Researcher: How does the starting nanobody sit on its target, a single-stranded DNA-binding protein from Clostridia?

Target: MNKVNIIGNVTKDLELKTSESGGTPYVQFIVALNEYIYGTKEKKAIFLETVAFGRQAEVLAAHLVKGSKIAIEGKLSTGSYINKNGVKSYSTKIIVEDFTFVDSKRAIS

Starting nanobody: QVQLVESGGGVVQPGRSLRLSCAASGSLSRILAIGWYRQAPGKQRELVASIIMRNGKKNYADSVKGRFTISRDNSKNTMYLQMNSLKPEDTAVYYCYAIRIRYLSGGKPKYDDYWGQGTQVTVSS

The predicted pose of the binder on its target:
Amino acid sequence: MNKVNIIGNVTKDLELKTSESGGTPYVQFIVALNEYIYGTKEKKAIFLETVAFGRQAEVLAAHLVKGSKIAIEGKLSTGSYINKNGVKSYSTKIIVEDFTFVDSKRAIS
Amino acid sequence: QVQLVESGGGVVQPGRSLRLSCAASGSLSRILAIGWYRQAPGKQRELVASIIMRNGKKNYADSVKGRFTISRDNSKNTMYLQMNSLKPEDTAVYYCYAIRIRYLSGGKPKYDDYWGQGTQVTVSS
């Protein structure tokens, strides 16, 4: 089982992109949330890289603005890349499977 | 409840232009985005261009940037795709689409996709 549930705020307006090979729409964005530091009353910001594809990407890009609050259900996906020092590094992203808008903003009507 | 009808497709030589139209009717409230997809034989349907209704932002697939322009005329409920400098790889059935959104209790979105029946564009020498 590979499941993640988060609630947080997007850090920037989303930009809808399309893949070169298939024209599939996607968005990459960061969700910020705060968690308590164990044993203290202080919080630290957690920044989570998130990706959505297809119709979900179009809906997210059309609805979310910087600061929007969103609940995401998804899964973790880990990829690798060569960093600026030539060393293989890893990054983990949340792949969106479902979402809920948590903001009080008016729906487009 | 949303009806979309495409027109303007045809057969043209490489380098020529076509303008596709998409007339919308029915209940047009809460449309989140509108645009064009295309599907070539043996390939997946791909996004060509779209307009986000809230802010008018346009998006284009990299393969058509600089050649295609999406626009709309609100007074006629009509969307257009101007296709310039057409290439054989632009040959496809072109579909207009619209996304309507509703919000369920608790902020859960429900979206409906509406598709036209498609118009053929063939670019051949």

Modeller: All structures and binding effects here are computed, not measured, and numbering is sequential along each chain. The nanobody covers the target helix bearing Arg55, Glu58, Val59, Ala62 and His63. Its CDR3 also reaches the target strand around Phe101, and its framework meets target Gly23.

Researcher: Classify the candidate with isoleucine in place of Ser50 in CDR2 and histidine in place of Lys108 in CDR3.

Modeller: Predicted to reduce affinity. Ile50 gains packing against target Leu16 and Glu58, but His108 loses the salt bridge to target Asp98, and framework contacts with target Gly23 disappear.

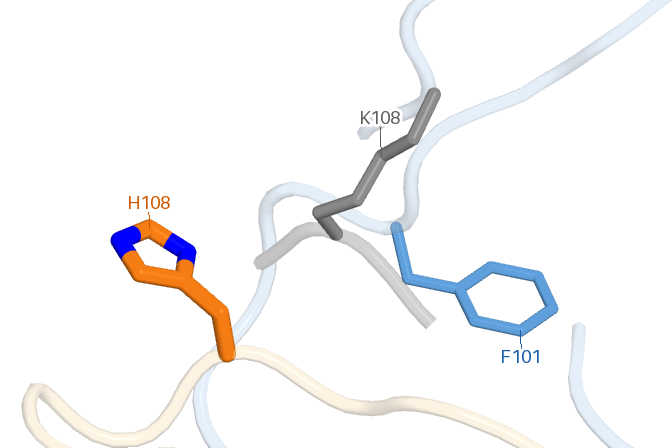
Histidine replacing Lys108 near target Phe101, with the old side chain gray, the new orange and the target blue. These views use one predicted model apiece and draw its polar contacts as dashes; only those that persist from model to model count as bonds in the text.

Researcher: How does this look: tryptophan in place of Asn59, histidine of Tyr97, valine of Ile99 and histidine of Gly107?

Modeller: Very poor for predicted binding. No reliable pose emerges. The originals touched target Leu16, Arg55, Glu58 and Phe101, so several footholds change together.

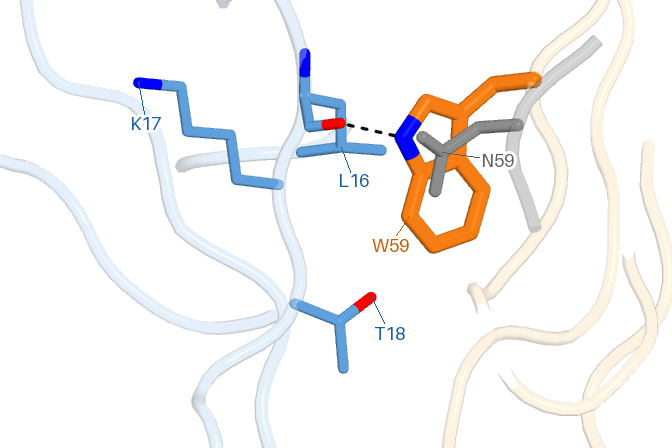
Tryptophan replacing Asn59, with target Leu16, Lys17 and Thr18.

Researcher: Does histidine in place of Tyr97 alone sacrifice binding strength?

Modeller: Yes, predicted strength falls sharply. This CDR3 tyrosine lay against target Arg55 and Glu58, hydrogen-bonding to the latter. Histidine only grazes Glu58, and binder Ile99 loses Arg55. The smaller, more polar ring probably covers this helix poorly.

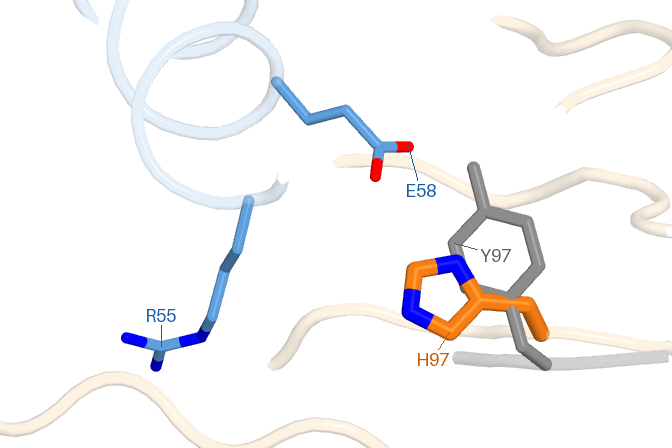
Histidine replacing Tyr97, with target Arg55 and Glu58.

Researcher: Classify arginine in place of Lys108.

Modeller: Affinity-reducing, by prediction. Arginine keeps the salt bridge to target Asp98 and adds one to Glu73, but binder Gly107 loses its backbone hydrogen bond to target Phe101. That bond may matter more than another charge pair.

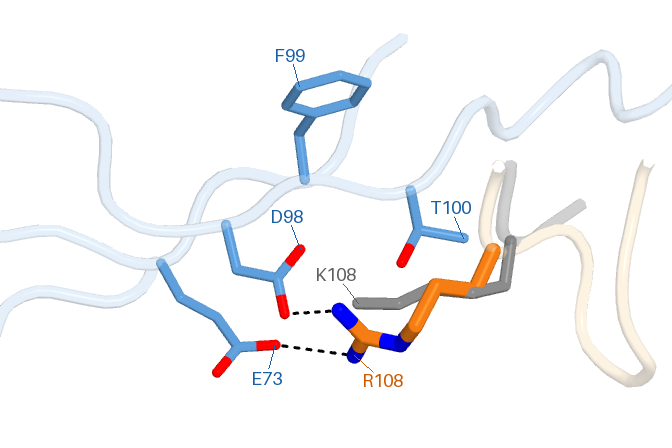
Arginine replacing Lys108, with target Glu73 and Asp98.

Researcher: How do arginine in place of Tyr97 and isoleucine in place of Tyr103 look?

Modeller: Poor; modelled binding deteriorates. Arg97 pairs with target Glu58 but approaches the likewise positive Arg55. Ile103, in CDR3, retains target Phe101 while losing the tyrosine's contacts with His63 and Ala107.

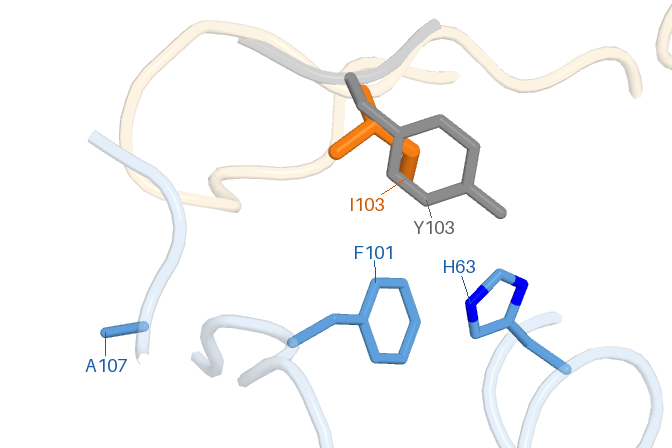
Isoleucine replacing Tyr103, with target His63, Phe101 and Ala107.

Researcher: Do isoleucine in place of Tyr103 and glutamate in place of Asp113 sacrifice strength?

Modeller: No, predicted strength improves, and this becomes the incumbent. Ile103 rests against target His63 and Phe101 without the former hydrogen bond. The longer Glu113, in CDR3, keeps the salt bridge to target Arg55 and adds packing. Neither substitution can be credited separately.

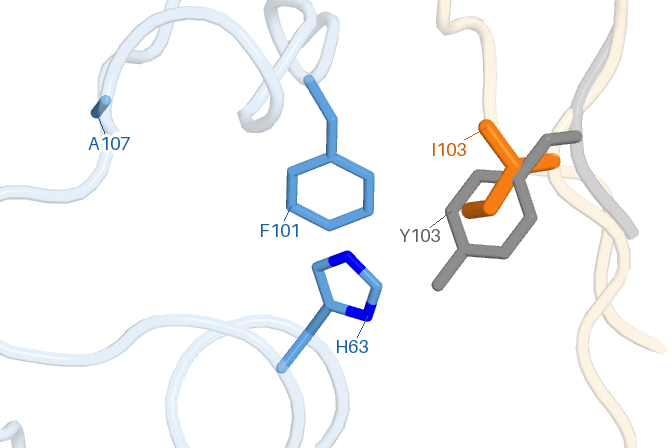
Isoleucine replacing Tyr103, beside target His63 and Phe101.

Researcher: Classify tyrosine in place of Arg54 with arginine in place of Tyr97.

Modeller: Strongly affinity-reducing in the prediction, with no dependable pose. Arg54, in CDR2, hydrogen-bonded to the backbone of target Ala62, and Tyr97 engaged target Glu58. Either loss could contribute.

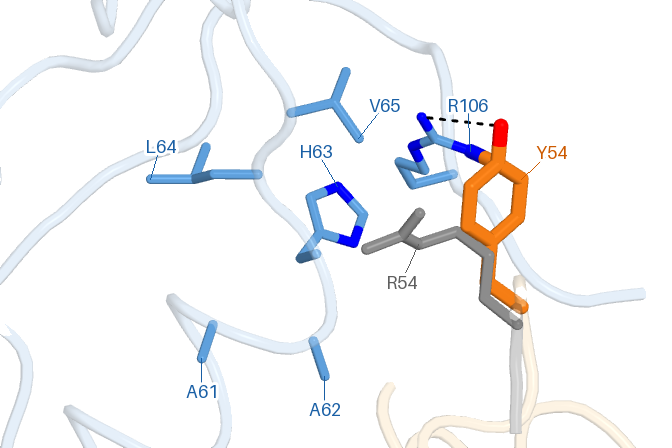
Tyrosine replacing Arg54, with target Ala62, Leu64 and Val65.

Researcher: How does this look: phenylalanine in place of Leu32, lysine of Tyr97, aspartate of Gly107 and glycine of Lys108?

Modeller: Very poor; predicted binding deteriorates greatly, and placement is uncertain. Leu32, in CDR1, covered target Val59 and Ala62, while the others held target Glu58, Phe101 and Asp98. Their effects cannot be separated.

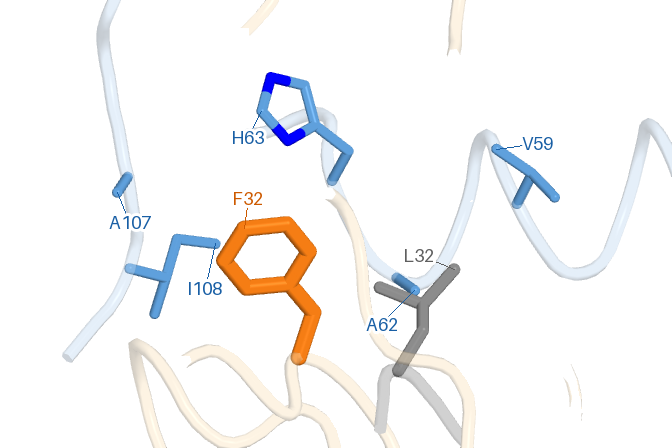
Phenylalanine replacing Leu32, with target Val59, Ala62 and His63.

Researcher: Do valine in place of Ile103 and arginine in place of Tyr111 sacrifice strength?

Modeller: Yes, heavily, by prediction, leaving no trustworthy pose. Valine shortens a side chain that reached target His63 and Phe101. Tyr111, in CDR3, lay against target Val59 and Arg55, which might repel an arginine.

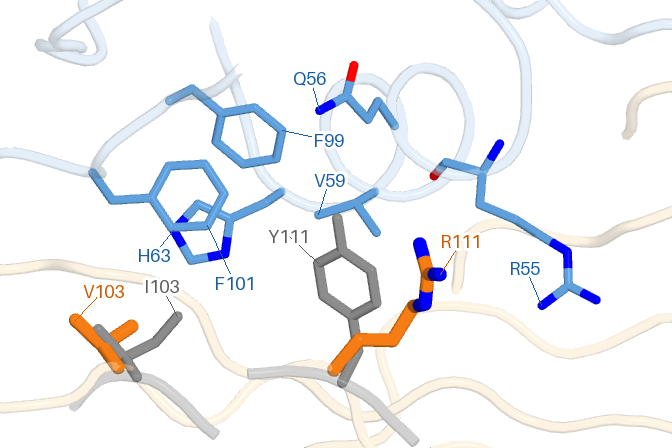
Valine replacing Ile103 and arginine replacing Tyr111, with target Arg55, Val59, His63 and Phe101.

Researcher: Classify valine in place of Glu113.

Modeller: Predicted to enhance affinity, so it becomes the incumbent. Valine gives up the salt bridge but still nestles against target Arg55, although binder Tyr97 loses that contact. Nonpolar contact with arginine's hydrocarbon stem may be worth more here than charge pairing.

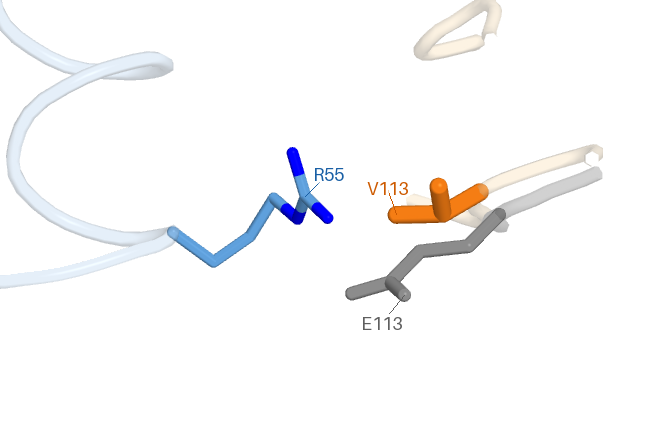
Valine replacing Glu113, with target Arg55.

Researcher: How does this look: isoleucine in place of Leu32, leucine of Ala33, leucine of Ile101 and glutamate of Tyr111?

Modeller: Promising: modelled binding improves, and all four carry forward. Ile32 keeps target Val59 and Ala62 but loses His63. Leu33 in CDR1 and Leu101 in CDR3 turn glancing contacts into packing, against target Glu58 and Ala62, and Val59, His63 and Phe101, respectively. Glu111 retains target Arg55 and Val59. Fuller nonpolar coverage plausibly helps.

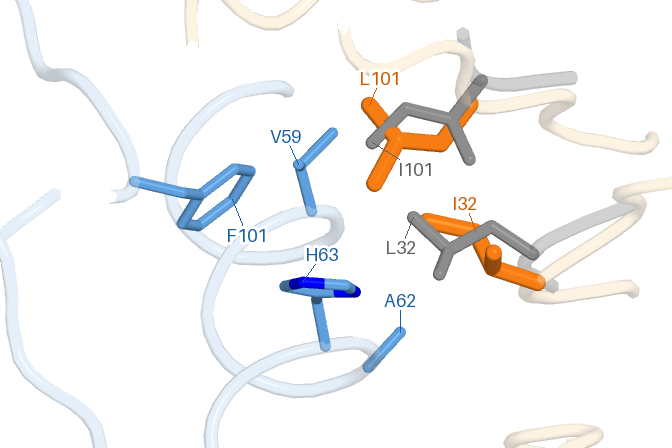
Isoleucine replacing Leu32 and leucine replacing Ile101, with target Val59, Ala62, His63 and Phe101.

Researcher: Does this sacrifice strength: glycine in place of Ser50, threonine of Ile52, arginine of Lys57 and arginine of Gly107?

Modeller: Yes, predicted strength drops. In CDR2, Gly50 loses a faint contact with target Leu16, Thr52 keeps target Ala62, and Arg57 gains a hydrogen bond to target Leu14's backbone. Arg107 forfeits the backbone bond to target Phe101, a possible cause.

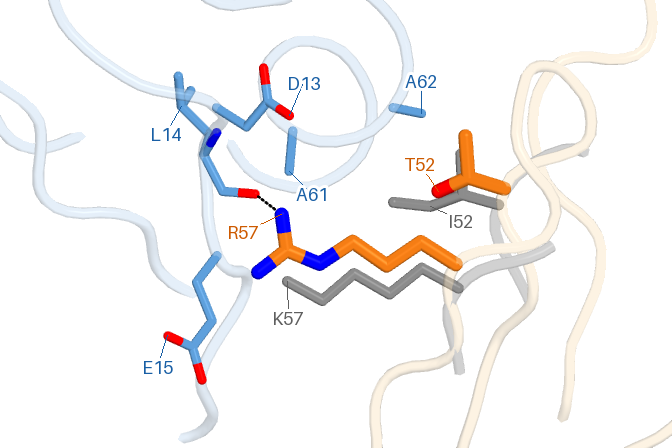
Threonine replacing Ile52 and arginine replacing Lys57, with target Leu14, Glu15 and Ala62.

Researcher: Classify aspartate in place of Glu111.

Modeller: Predicted to be neutral, so the incumbent stays. The shorter acid keeps target Val59 but loses Arg55, and framework Tyr37 loses its hydrogen bond to target Glu58. Apparently these losses cost little.

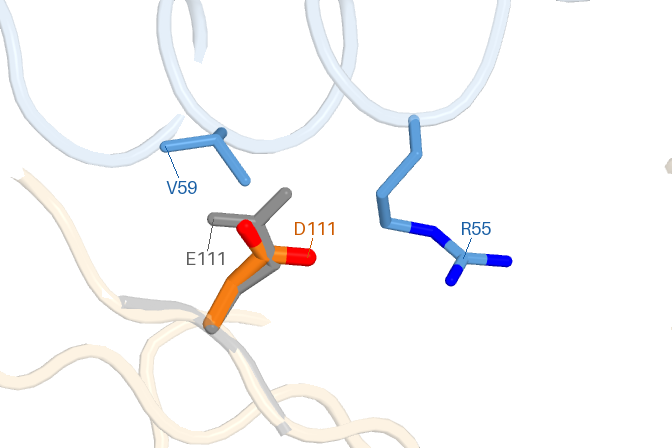
Aspartate replacing Glu111, with target Arg55 and Val59.

Researcher: How does this look: asparagine in place of Leu33, tyrosine of Ile52, valine of Asn59 and tyrosine of Ile99?

Modeller: Very poor for expected binding, with no convincing pose. The originals touched target Leu16, Arg55, Glu58 and Ala62. Added polarity or bulk against the helix could be responsible.

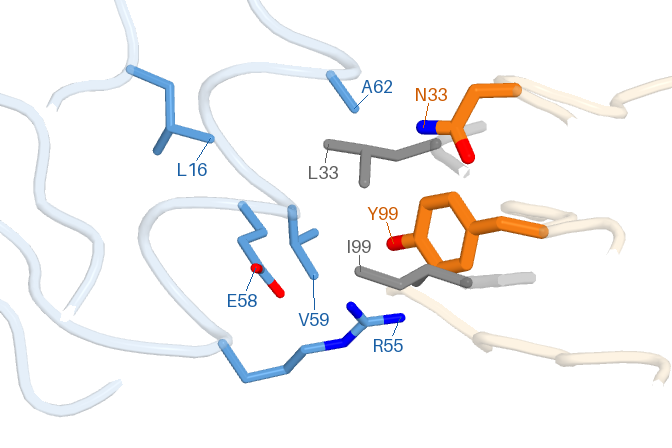
Asparagine replacing Leu33 and tyrosine replacing Ile99, with target Arg55, Glu58 and Ala62.

Researcher: Does phenylalanine in place of Tyr97 sacrifice strength?

Modeller: No, predicted strength is about preserved, and the incumbent stays. Phenylalanine loses the hydrogen bond to target Glu58 and only brushes it. So does histidine, which fares far worse in an earlier background, so these contacts don't explain the difference. A largely nonpolar ring may be what counts.

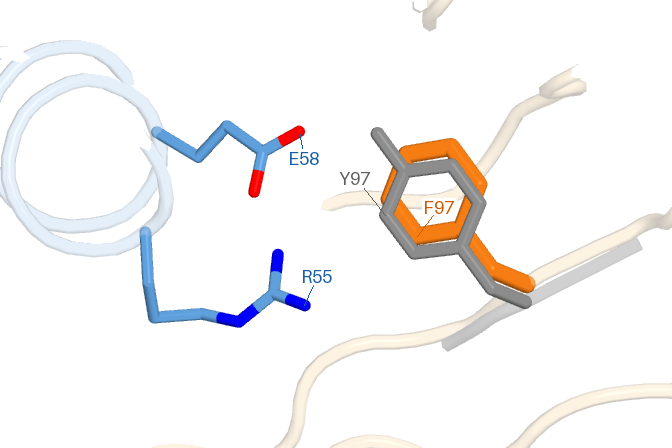
Phenylalanine replacing Tyr97, with target Arg55 and Glu58.

Researcher: Classify phenylalanine in place of Ile31 with aspartate in place of Val113.

Modeller: Affinity-reducing, by prediction. Neither residue at CDR1 position 31 steadily touches the target. Asp113 trades packing on target Arg55 for a salt bridge. That fits a nonpolar preference there, though Phe31 could act indirectly.

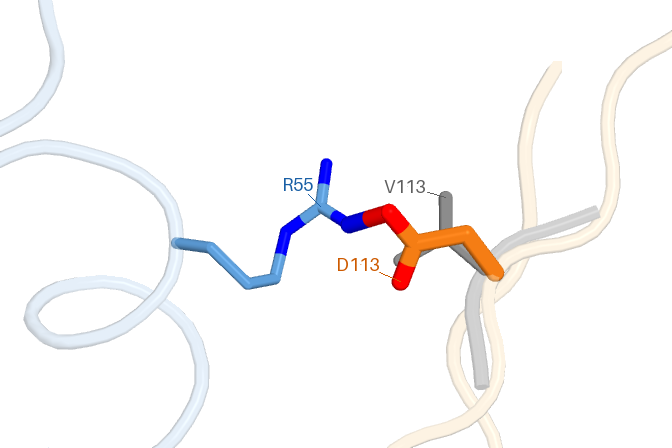
Aspartate replacing Val113, with target Arg55.

Researcher: Which design is best overall?

Modeller: The incumbent, carrying Ile32, Leu33, Leu101, Ile103, Glu111 and Val113. Its pose is confidently modelled, and its predicted binding is far better than the start's.

Final nanobody: QVQLVESGGGVVQPGRSLRLSCAASGSLSRIILIGWYRQAPGKQRELVASIIMRNGKKNYADSVKGRFTISRDNSKNTMYLQMNSLKPEDTAVYYCYAIRLRILSGGKPKEDVYWGQGTQVTVSS

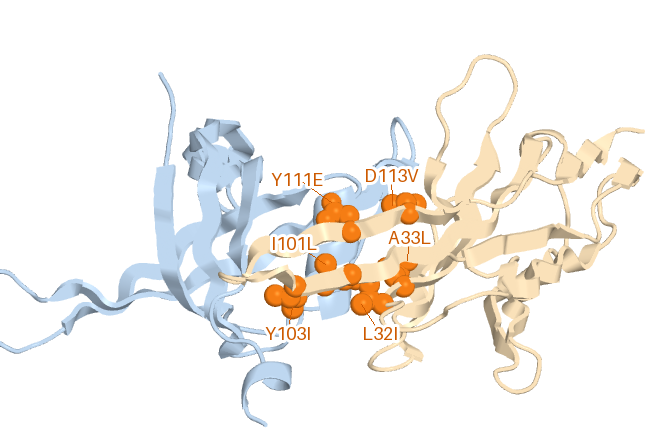
The final complex, target pale blue and nanobody pale orange, with substituted side chains as orange spheres.

Researcher: What does this target want from a binder?

Modeller: The predictions favor aliphatic side chains at binder positions 32, 33, 99, 101 and 103, covering the target helix and Phe101, with valine at 113 against target Arg55. They favor tyrosine or phenylalanine at binder 97 and accept either acid at 111. The best design also keeps its Arg54, Leu47 and Gly107, which hydrogen-bond to target backbone.

They disfavor histidine at binder 97 and arginine at 108. Candidates with a positive charge at 97 or 111, or without Gly107, also fare worse, though always alongside other substitutions. Above all, they suggest not sacrificing packing or backbone hydrogen bonds for an extra salt bridge.